# Side-chain choices in a minibinder against an HTH hxlR-type protein

The target was the HTH hxlR-type domain-containing protein from Pseudomonadota.

Target sequence: MPVDRQKVGTSVIPGGLDAQEVVRRSEAACAALSDDEDGLKRDILGHAGNRWSLGVVHALGVSSPLRHAELRRRLHGVTQRMLTHTLRQLEQDGLITRHDYREKPLRVEYSLTDLGMGLLVQMIPLWTWVIKNSEAFSAARNRYLDRQSDG

Starting binder sequence: SRKRIEELKAEARELIAQARAAETEEEFKAIEAKIKELIEKIKEELKGNAEAVQNVNEVGEYLDAALGAAKSLEEPRETILFVLRALIRVLKQN

The predicted pose of the binder on its target:
């Protein structure tokens, strides 16, 4: 699919790269992947990009270990079912560990793995970029909401 | 060196303890200043590893951006704790 490279401004692209170079690097990286690697990339990024997954990984990056209830308190709006599902996916992906201390009352805790913390470190430049562009995001959201109000 | 790496990790862990105990904006600002000093020490120790230095620089930029956007005292604590654990990880990988 052709990309209108003339329309992608470089002012919001960190690192001094222009938009065409970013596209070329992305295309080269994708072309180098085997089918198995592409499938794994999609799975990990899909799981990690999930609304609740980044919240869990971040909460454990702030403080580990945490219990299920502690994670639920930190993640506004998550249900117990959604959190349980998210935790299973993250454990499957090697981003967290689950430890059952076999105590009464039940003590089960979750910790971030080195791989999970590595993911967070890789996300830092993206989060910084979002913060630095918060006014642009707010303006776009307000513009959209104003159109909904007029309708 | 490995001994120096362990000293820098210990310094980060001490700042984690201070961040957990901090109650005032002044305490958090003092901890922020100590983190910036720690970042410079880490960059000097890891100066032969461009990727590690880049990661540390990015952590520092995140600290500045996130604390500039903070709206409550709990946001600085969480940002500081996360940043310190990220620095410890960079040190562990080198």
């Amino acid at each position: 699919m052709p990309v209108d490279r003339q329309k992608v401004g470089t002012s919001v692209i960190p690192g001094g790269l222009d938009a065409q170079e970013v596209v070329r690097r992305s295309e080269a990286a994708c072309a180098a992947l085997s089918d198995d690697e592409d499938g794994l990339k999609r799975d990990i990024l899909g799981h990690a990009g999930n609304r609740w997954s980044l919240g869990v990984v971040h909460a454990l990056g702030v403080s580990s270990p945490l219990r299920h209830a502690e994670l639920r308190r930190r993640l506004h709006g998550v249900t117990q079912r959604m959190l349980t599902h998210t935790l299973r996916q993250l454990e499957q992906d090697g981003l967290i560990t689950r430890h059952d201390y076999r105590e009464k009352p039940l003590r089960v805790e979750y910790s971030l793995t080195d791989l999970g913390m590595g993911l967070l470190v890789q996300m830092i430049p993206l989060w910084t970029w979002v913060i630095k562009n918060s006014e642009a995001f707010s303006a776009a959201r307000n513009r959209y909401l104003d159109r909904q109000s007029d309708g | 060196s490995r001994k120096r790496i362990e000293e820098l990790k210990a310094e980060a862990r001490e700042l984690i303890a201070q961040a957990r105990a901090a109650e005032t904006e002044e305490e958090f600002k003092a901890i922020e200043a100590k983190i910036k000093e720690l970042i410079e020490k880490i960059k000097e120790e890891l100066k032969g590893n461009a990727e590690a230095v880049q990661n540390v620089n990015e952590v520092g930029e995140y600290l500045d951006a996130a604390l500039g956007a903070a709206k409550s005292l709990e946001e600085p604590r969480e940002t500081i704790l996360f940043v310190l654990r990220a620095l410890i990880r960079v040190l562990k990988q080198n």

All structures and binding outcomes described here were computed, and none was measured in an assay.

## 1. Arginine 85 to asparagine

The first candidate changed arginine 85 to asparagine in binder helix 4. Arg85 had rested against target Gly61 and hydrogen-bonded to the backbone of Leu60 and Gly61. Predicted binding improved, and this candidate became the incumbent, the design on which further edits were made.

Asn85 hydrogen-bonded to the target backbone at Gly61 and Val62. Its short amide probably secured this edge with less loss of freedom than a long, flexible arginine.

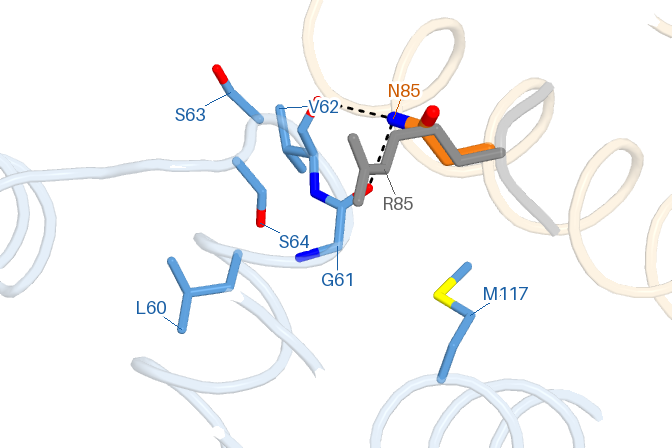
Arginine 85 (gray) to asparagine (orange), with target residues including Leu60, Gly61 and Val62 in blue. Throughout, dashed lines are the polar contacts of just the one model drawn; the description keeps to bonds found in a majority of the models.

## 2. Alanine 86 to methionine

Alanine 86 in binder helix 4, which only grazed target Met117, Val121 and Ile124, became methionine. The variant's predicted affinity decreased, and the incumbent stayed.

Met86 pressed against all of those residues and target Leu120. The added contact may have come at the price of crowding.

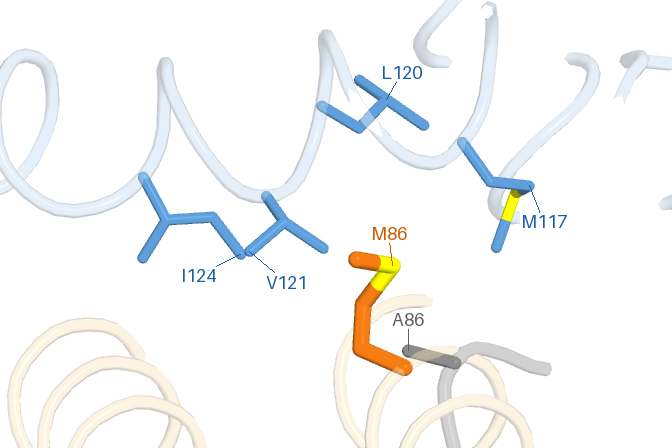
Alanine 86 to methionine, with target Met117, Leu120, Val121 and Ile124.

## 3. Phenylalanine 82 to proline

Changing phenylalanine 82 to proline in binder helix 4 removed a ring nestled among target His58, Gly61, Leu120, Ile124 and Trp127. The variant lost a great deal of predicted affinity and was dropped.

No bound arrangement could be modeled reliably. Proline lacks a backbone amide hydrogen, so it probably disturbed the helix as well as vacating the ring's site.

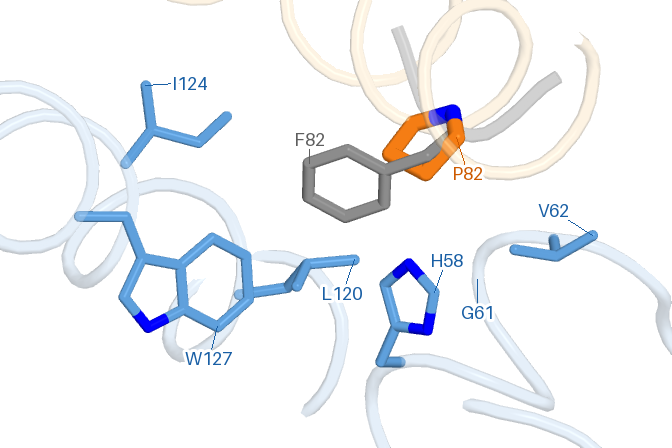
Phenylalanine 82 to proline, with target residues including His58, Leu120, Ile124 and Trp127.

## 4. Valine 59 to isoleucine

In binder helix 3, valine 59, which brushed target Ile124, became isoleucine. The computed effect on binding was favorable, and the edit joined Asn85 in the incumbent.

Ile59 also only brushed Ile124, so the contacts did not explain the gain. Better packing within the binder was one possibility.

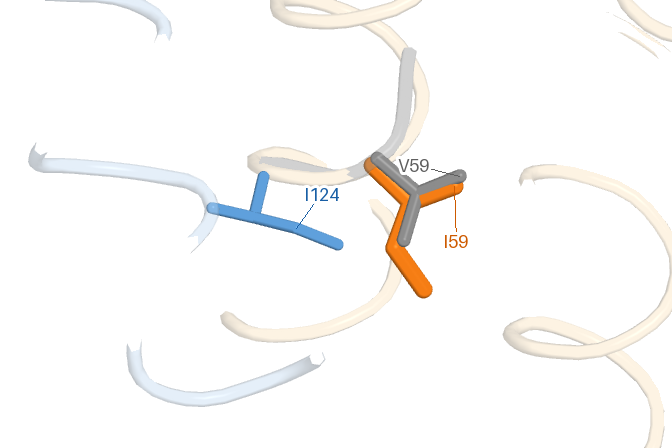
Valine 59 to isoleucine, beside target Ile124.

## 5. Tyrosine 62 to tryptophan

Tyrosine 62 in binder helix 3, lying across target Ile124, Trp127 and Ile131, became tryptophan. The prediction for binding was unfavorable, and the incumbent stood.

Trp62 kept those partners and added target Thr128. The larger ring may have fitted this hydrophobic patch less comfortably.

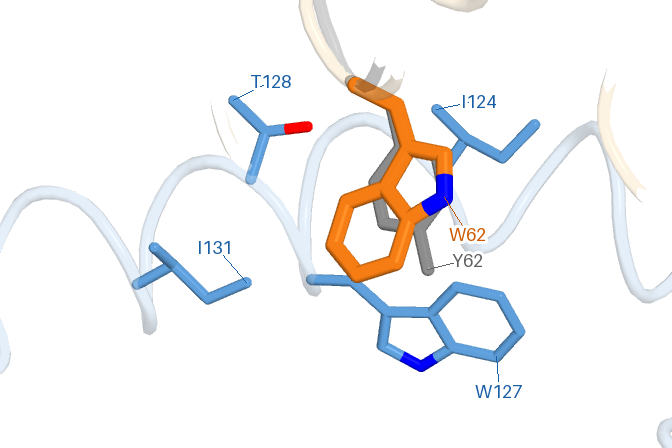
Tyrosine 62 to tryptophan, with target Ile124, Trp127, Thr128 and Ile131.

## 6. Glutamate 58 to isoleucine

Glutamate 58 in binder helix 3, which leaned on target Pro125, became isoleucine. Modeling suggested that the binder lost much of its affinity, and the edit was discarded.

Ile58 met target Ile124 and Pro125, while binder Phe82 gained contact with target His58. These contacts did not account for the loss, though a partly exposed site might prefer a polar side chain.

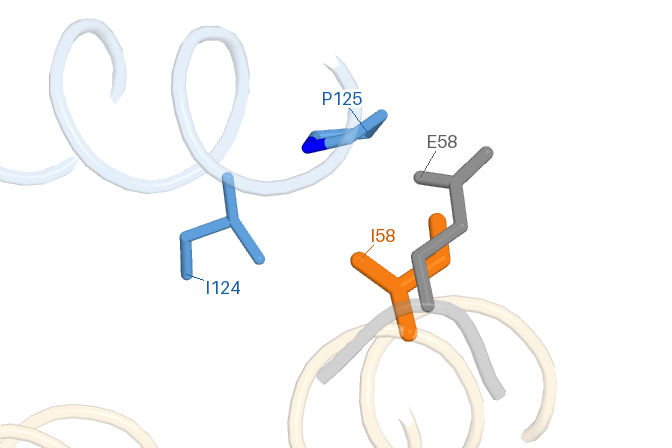
Glutamate 58 to isoleucine, with target Ile124 and Pro125.

## 7. Arginine 89 to tyrosine

Arginine 89 in binder helix 4 became tyrosine. It had hydrogen-bonded to the backbone of target Asp114 and lain against Met117 and Gly118. Predicted binding improved greatly, and Tyr89 entered the incumbent.

The ring gave up the hydrogen bond but covered target Asp114, Met117, Gly118 and Val121. Glycine leaves a shallow hollow on a helix surface, which probably suited a flat aromatic group.

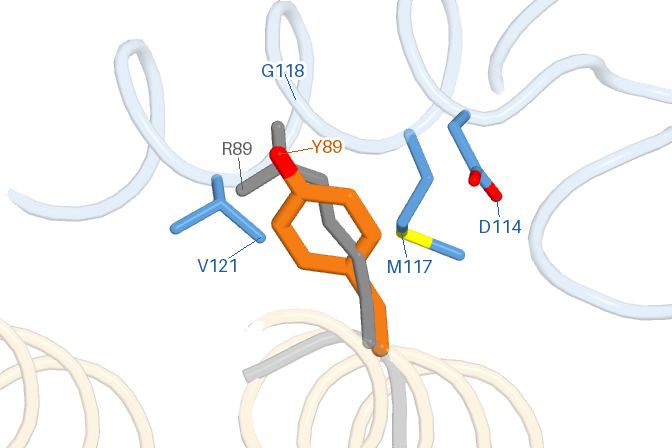
Arginine 89 to tyrosine, with target Asp114, Met117, Gly118 and Val121.

## 8. Asparagine 85 to valine

Changing binder asparagine 85 to valine removed the amide bonded to the backbone of target Gly61 and Val62. The variant's computed affinity decreased sharply, so Asn85 was retained.

Val85 touched target Met117 instead, and binder Glu78 lost contact with target Val62. Unlike arginine or asparagine, valine has no side-chain hydrogen-bond donor, which likely left the target's backbone carbonyls without a partner.

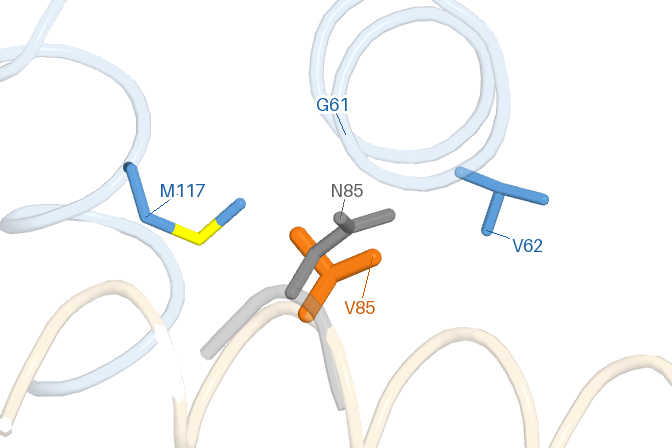
Asparagine 85 to valine, with target Gly61, Val62 and Met117.

## 9. Alanine 65 to valine

Alanine 65 in binder helix 3, seated against target Ile131, became valine. The variant roughly kept its predicted affinity and did not displace the incumbent.

Val65 reached target Thr128, Ile131 and Lys132, while binder Glu61 gained contact with Thr128 and a salt bridge to Lys132. Valine's weaker preference for helices may have offset these additions.

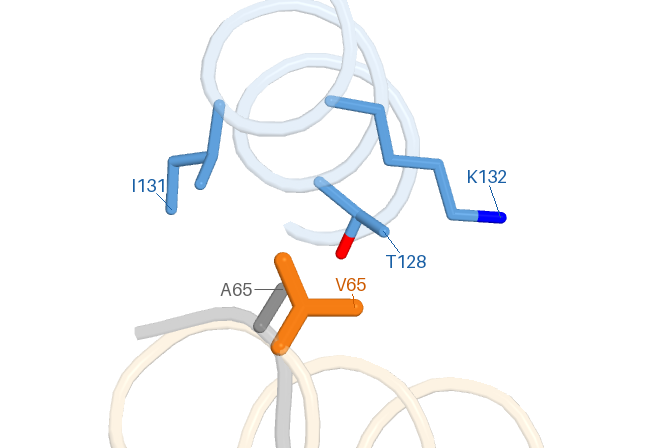
Alanine 65 to valine, with target Thr128, Ile131 and Lys132.

## 10. Tyrosine 62 to glutamate

Changing binder tyrosine 62 to glutamate took the ring off target Ile124, Trp127 and Ile131. The modeled effect on binding was strongly detrimental, and Tyr62 stayed.

Glu62 touched and hydrogen-bonded to target Trp127 but no longer covered the isoleucines, and binder Ala65 parted from Ile131. The hydrogen bond apparently could not repay placing a charge on a greasy surface.

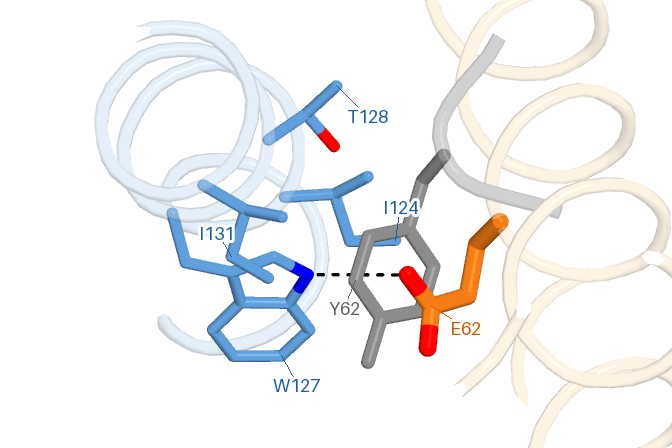
Tyrosine 62 to glutamate, with target Ile124, Trp127, Thr128 and Ile131.

## 11. Alanine 69 to lysine

Alanine 69 in binder helix 3, just within reach of target Ile131, became lysine. The prediction for binding was neutral, leaving the incumbent unchanged.

Lys69 settled against Ile131, but this contact was probably too peripheral to matter.

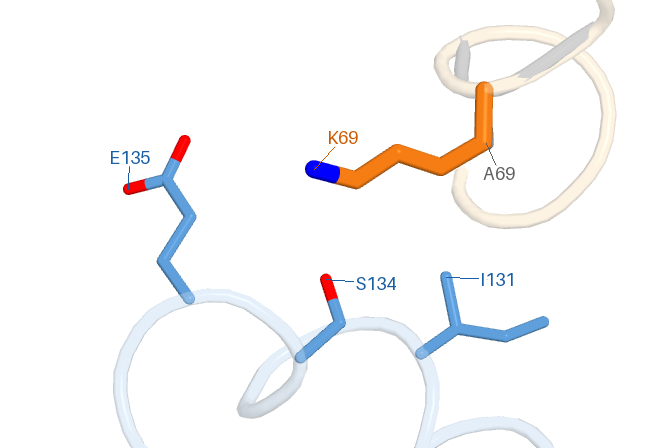
Alanine 69 to lysine, with target Ile131, Ser134 and Glu135.

## 12. Phenylalanine 82 to tyrosine

Binder phenylalanine 82, then surrounded by target His58, Leu120, Ile124 and Trp127, became tyrosine. Modeling suggested a large loss of affinity, and the incumbent kept Phe82.

Tyr82 hydrogen-bonded to the backbone of target Leu120 and stayed against Leu120 and Ile124, but lost His58 and Trp127. Accommodating the hydroxyl probably pulled the ring out of its seat.

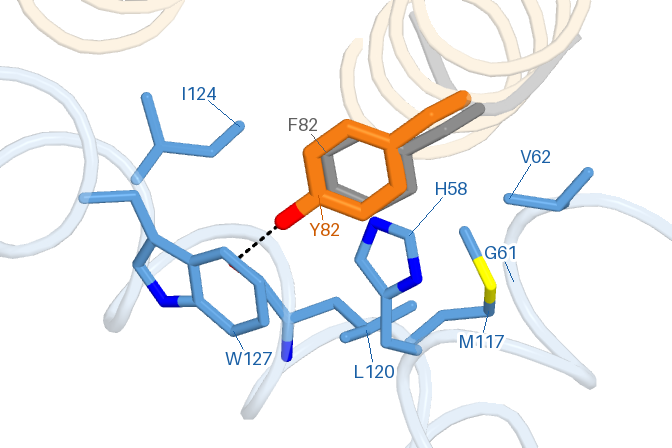
Phenylalanine 82 to tyrosine, with target residues including His58, Leu120, Ile124 and Trp127.

## 13. Leucine 81 to serine

Leucine 81 in binder helix 4, resting on target Val62, became serine. Predicted binding remained comparable, and the edit was not carried forward.

Ser81 only skimmed target Gly61 and Val62, while binder Phe82 picked up Gly61. The leucine contact seemed either minor or readily compensated.

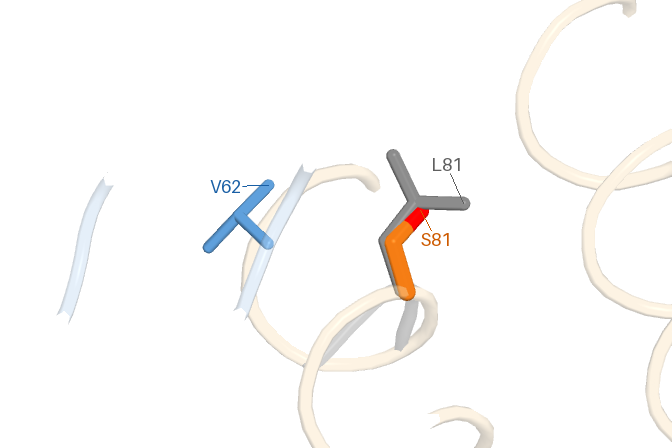
Leucine 81 to serine, beside target Val62.

## 14. Tyrosine 62 to valine

Binder tyrosine 62, spanning target Ile124, Trp127 and Ile131, became valine. The variant's predicted affinity decreased steeply, and the incumbent held.

The new valine reached only Ile124. Binder Ala65 lost target Ile131 and binder Phe82 lost target Trp127, although binder Ile59 gained target Val121. Taken with tryptophan and glutamate, this suggested that the patch needed a ring of tyrosine's size, beyond mere hydrophobicity.

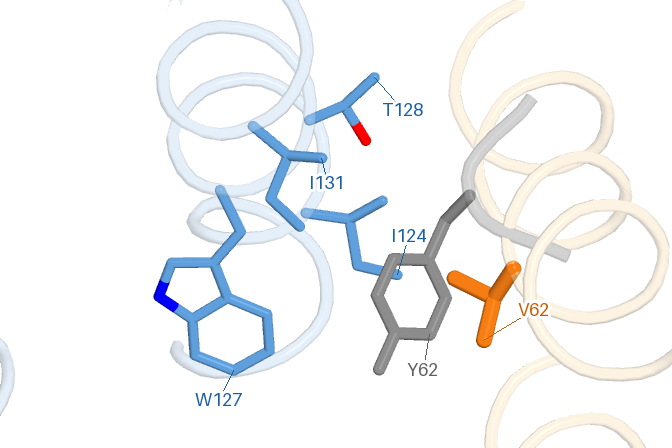
Tyrosine 62 to valine, with target Ile124, Trp127, Thr128 and Ile131.

## 15. Glutamate 61 to threonine

Glutamate 61 in binder helix 3, in faint contact with target Thr128, became threonine. The variant kept about the same computed affinity and was set aside.

Thr61 grazed target Thr128 and Lys132, and binder Ala65 slipped off target Ile131. Neither side chain at position 61 appeared to contribute much.

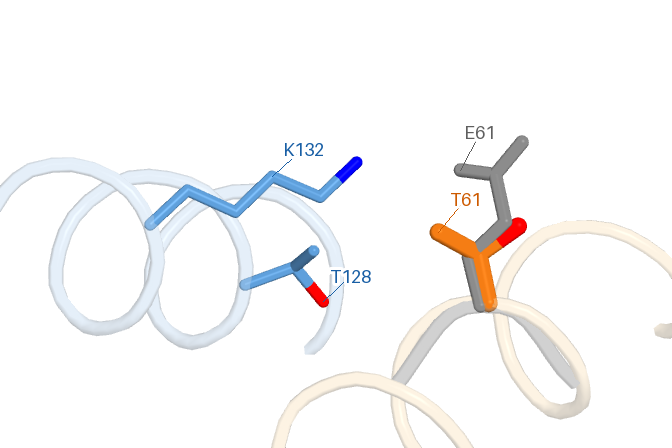
Glutamate 61 to threonine, with target Thr128 and Lys132.

## 16. Alanine 86 to glycine

Changing binder alanine 86 to glycine removed a methyl group that lightly touched target Met117 and Val121. The predicted effect on binding was detrimental, and Ala86 remained.

Gly86 made the same light contacts, so the cause probably lay elsewhere, perhaps in glycine's tendency to loosen a helix.

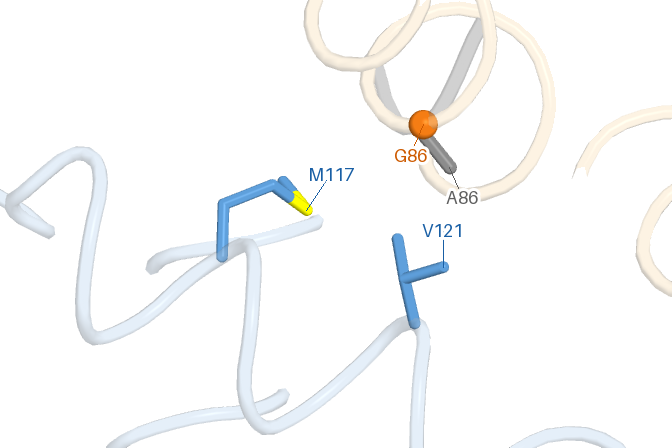
Alanine 86 to glycine, with target Met117 and Val121.

## 17. Alanine 86 to isoleucine

Binder alanine 86, scarcely meeting target Met117 and Val121, became isoleucine. The computed verdict on binding was unfavorable, and the incumbent stayed.

Ile86 pressed on target Met117, Leu120 and Ile124. Binder Phe82 gained target Gly61 and Val62, and binder Tyr89 hydrogen-bonded to the backbone of target Asp114. As with methionine, extra bulk may have forced a poorer fit despite the added contacts.

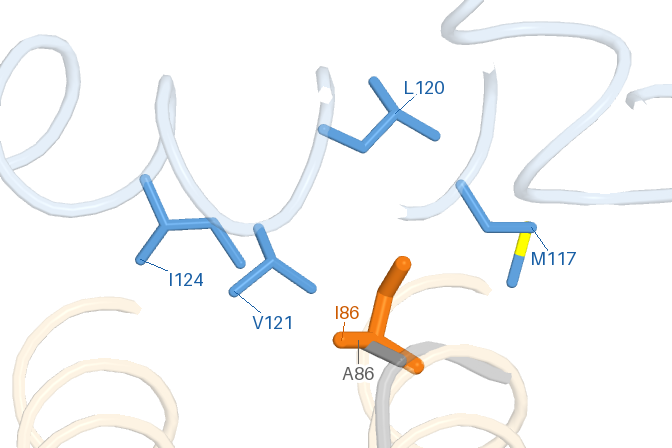
Alanine 86 to isoleucine, with target Met117, Leu120, Val121 and Ile124.

## 18. Glutamate 61 to tyrosine

Binder glutamate 61, at the fringe of target Thr128, became tyrosine. Modeling suggested that the binder retained its affinity, and the incumbent was unchanged.

Tyr61 also hardly reached Thr128. As with threonine, the side chain probably faced mostly solvent.

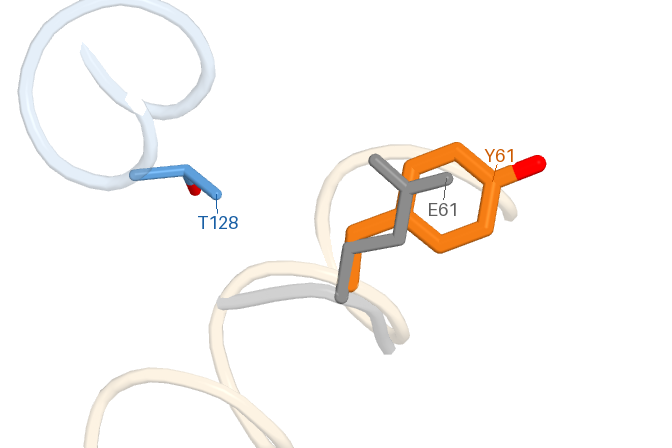
Glutamate 61 to tyrosine, beside target Thr128.

## What the predictions favored

The best design combined arginine 85 to asparagine, valine 59 to isoleucine and arginine 89 to tyrosine. Its predicted binding was far better than that of the starting design, and its interface was modeled with confidence.

Final binder sequence: SRKRIEELKAEARELIAQARAAETEEEFKAIEAKIKELIEKIKEELKGNAEAVQNVNEIGEYLDAALGAAKSLEEPRETILFVLNALIYVLKQN

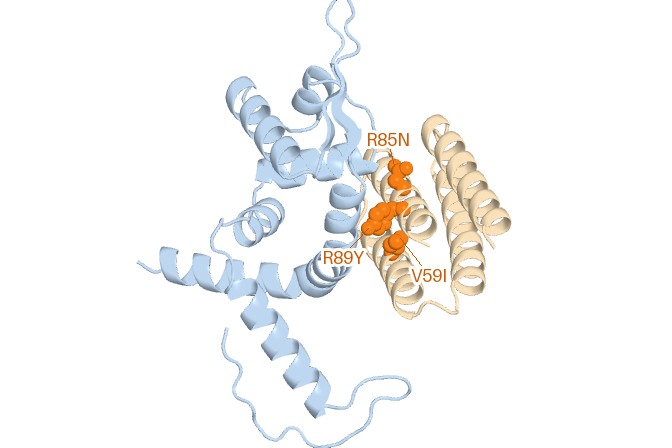
The final complex, with the target pale blue, the binder pale orange and side chains differing from the start as orange spheres.

The predictions favored a binder built around well-fitted rings: Phe82 among target His58, Leu120, Ile124 and Trp127; Tyr62 across target Ile124, Trp127 and Ile131; and Tyr89 over target Gly118 and its neighbors. They also favored a short hydrogen-bond donor, Asn85, facing the target backbone at Gly61 and Val62. Elsewhere on the binder, they preferred small, helix-friendly alanine at 86, isoleucine over valine at 59, and glutamate over isoleucine at 58.

Binder positions 61, 65, 69 and 81 tolerated the edits tried without benefiting. The predictions argued against resizing or charging the side chain at 62, proline or a ring hydroxyl at 82, a nonpolar residue at 85, and either bulk or glycine at 86. Additional contacts alone were a poor guide to predicted affinity.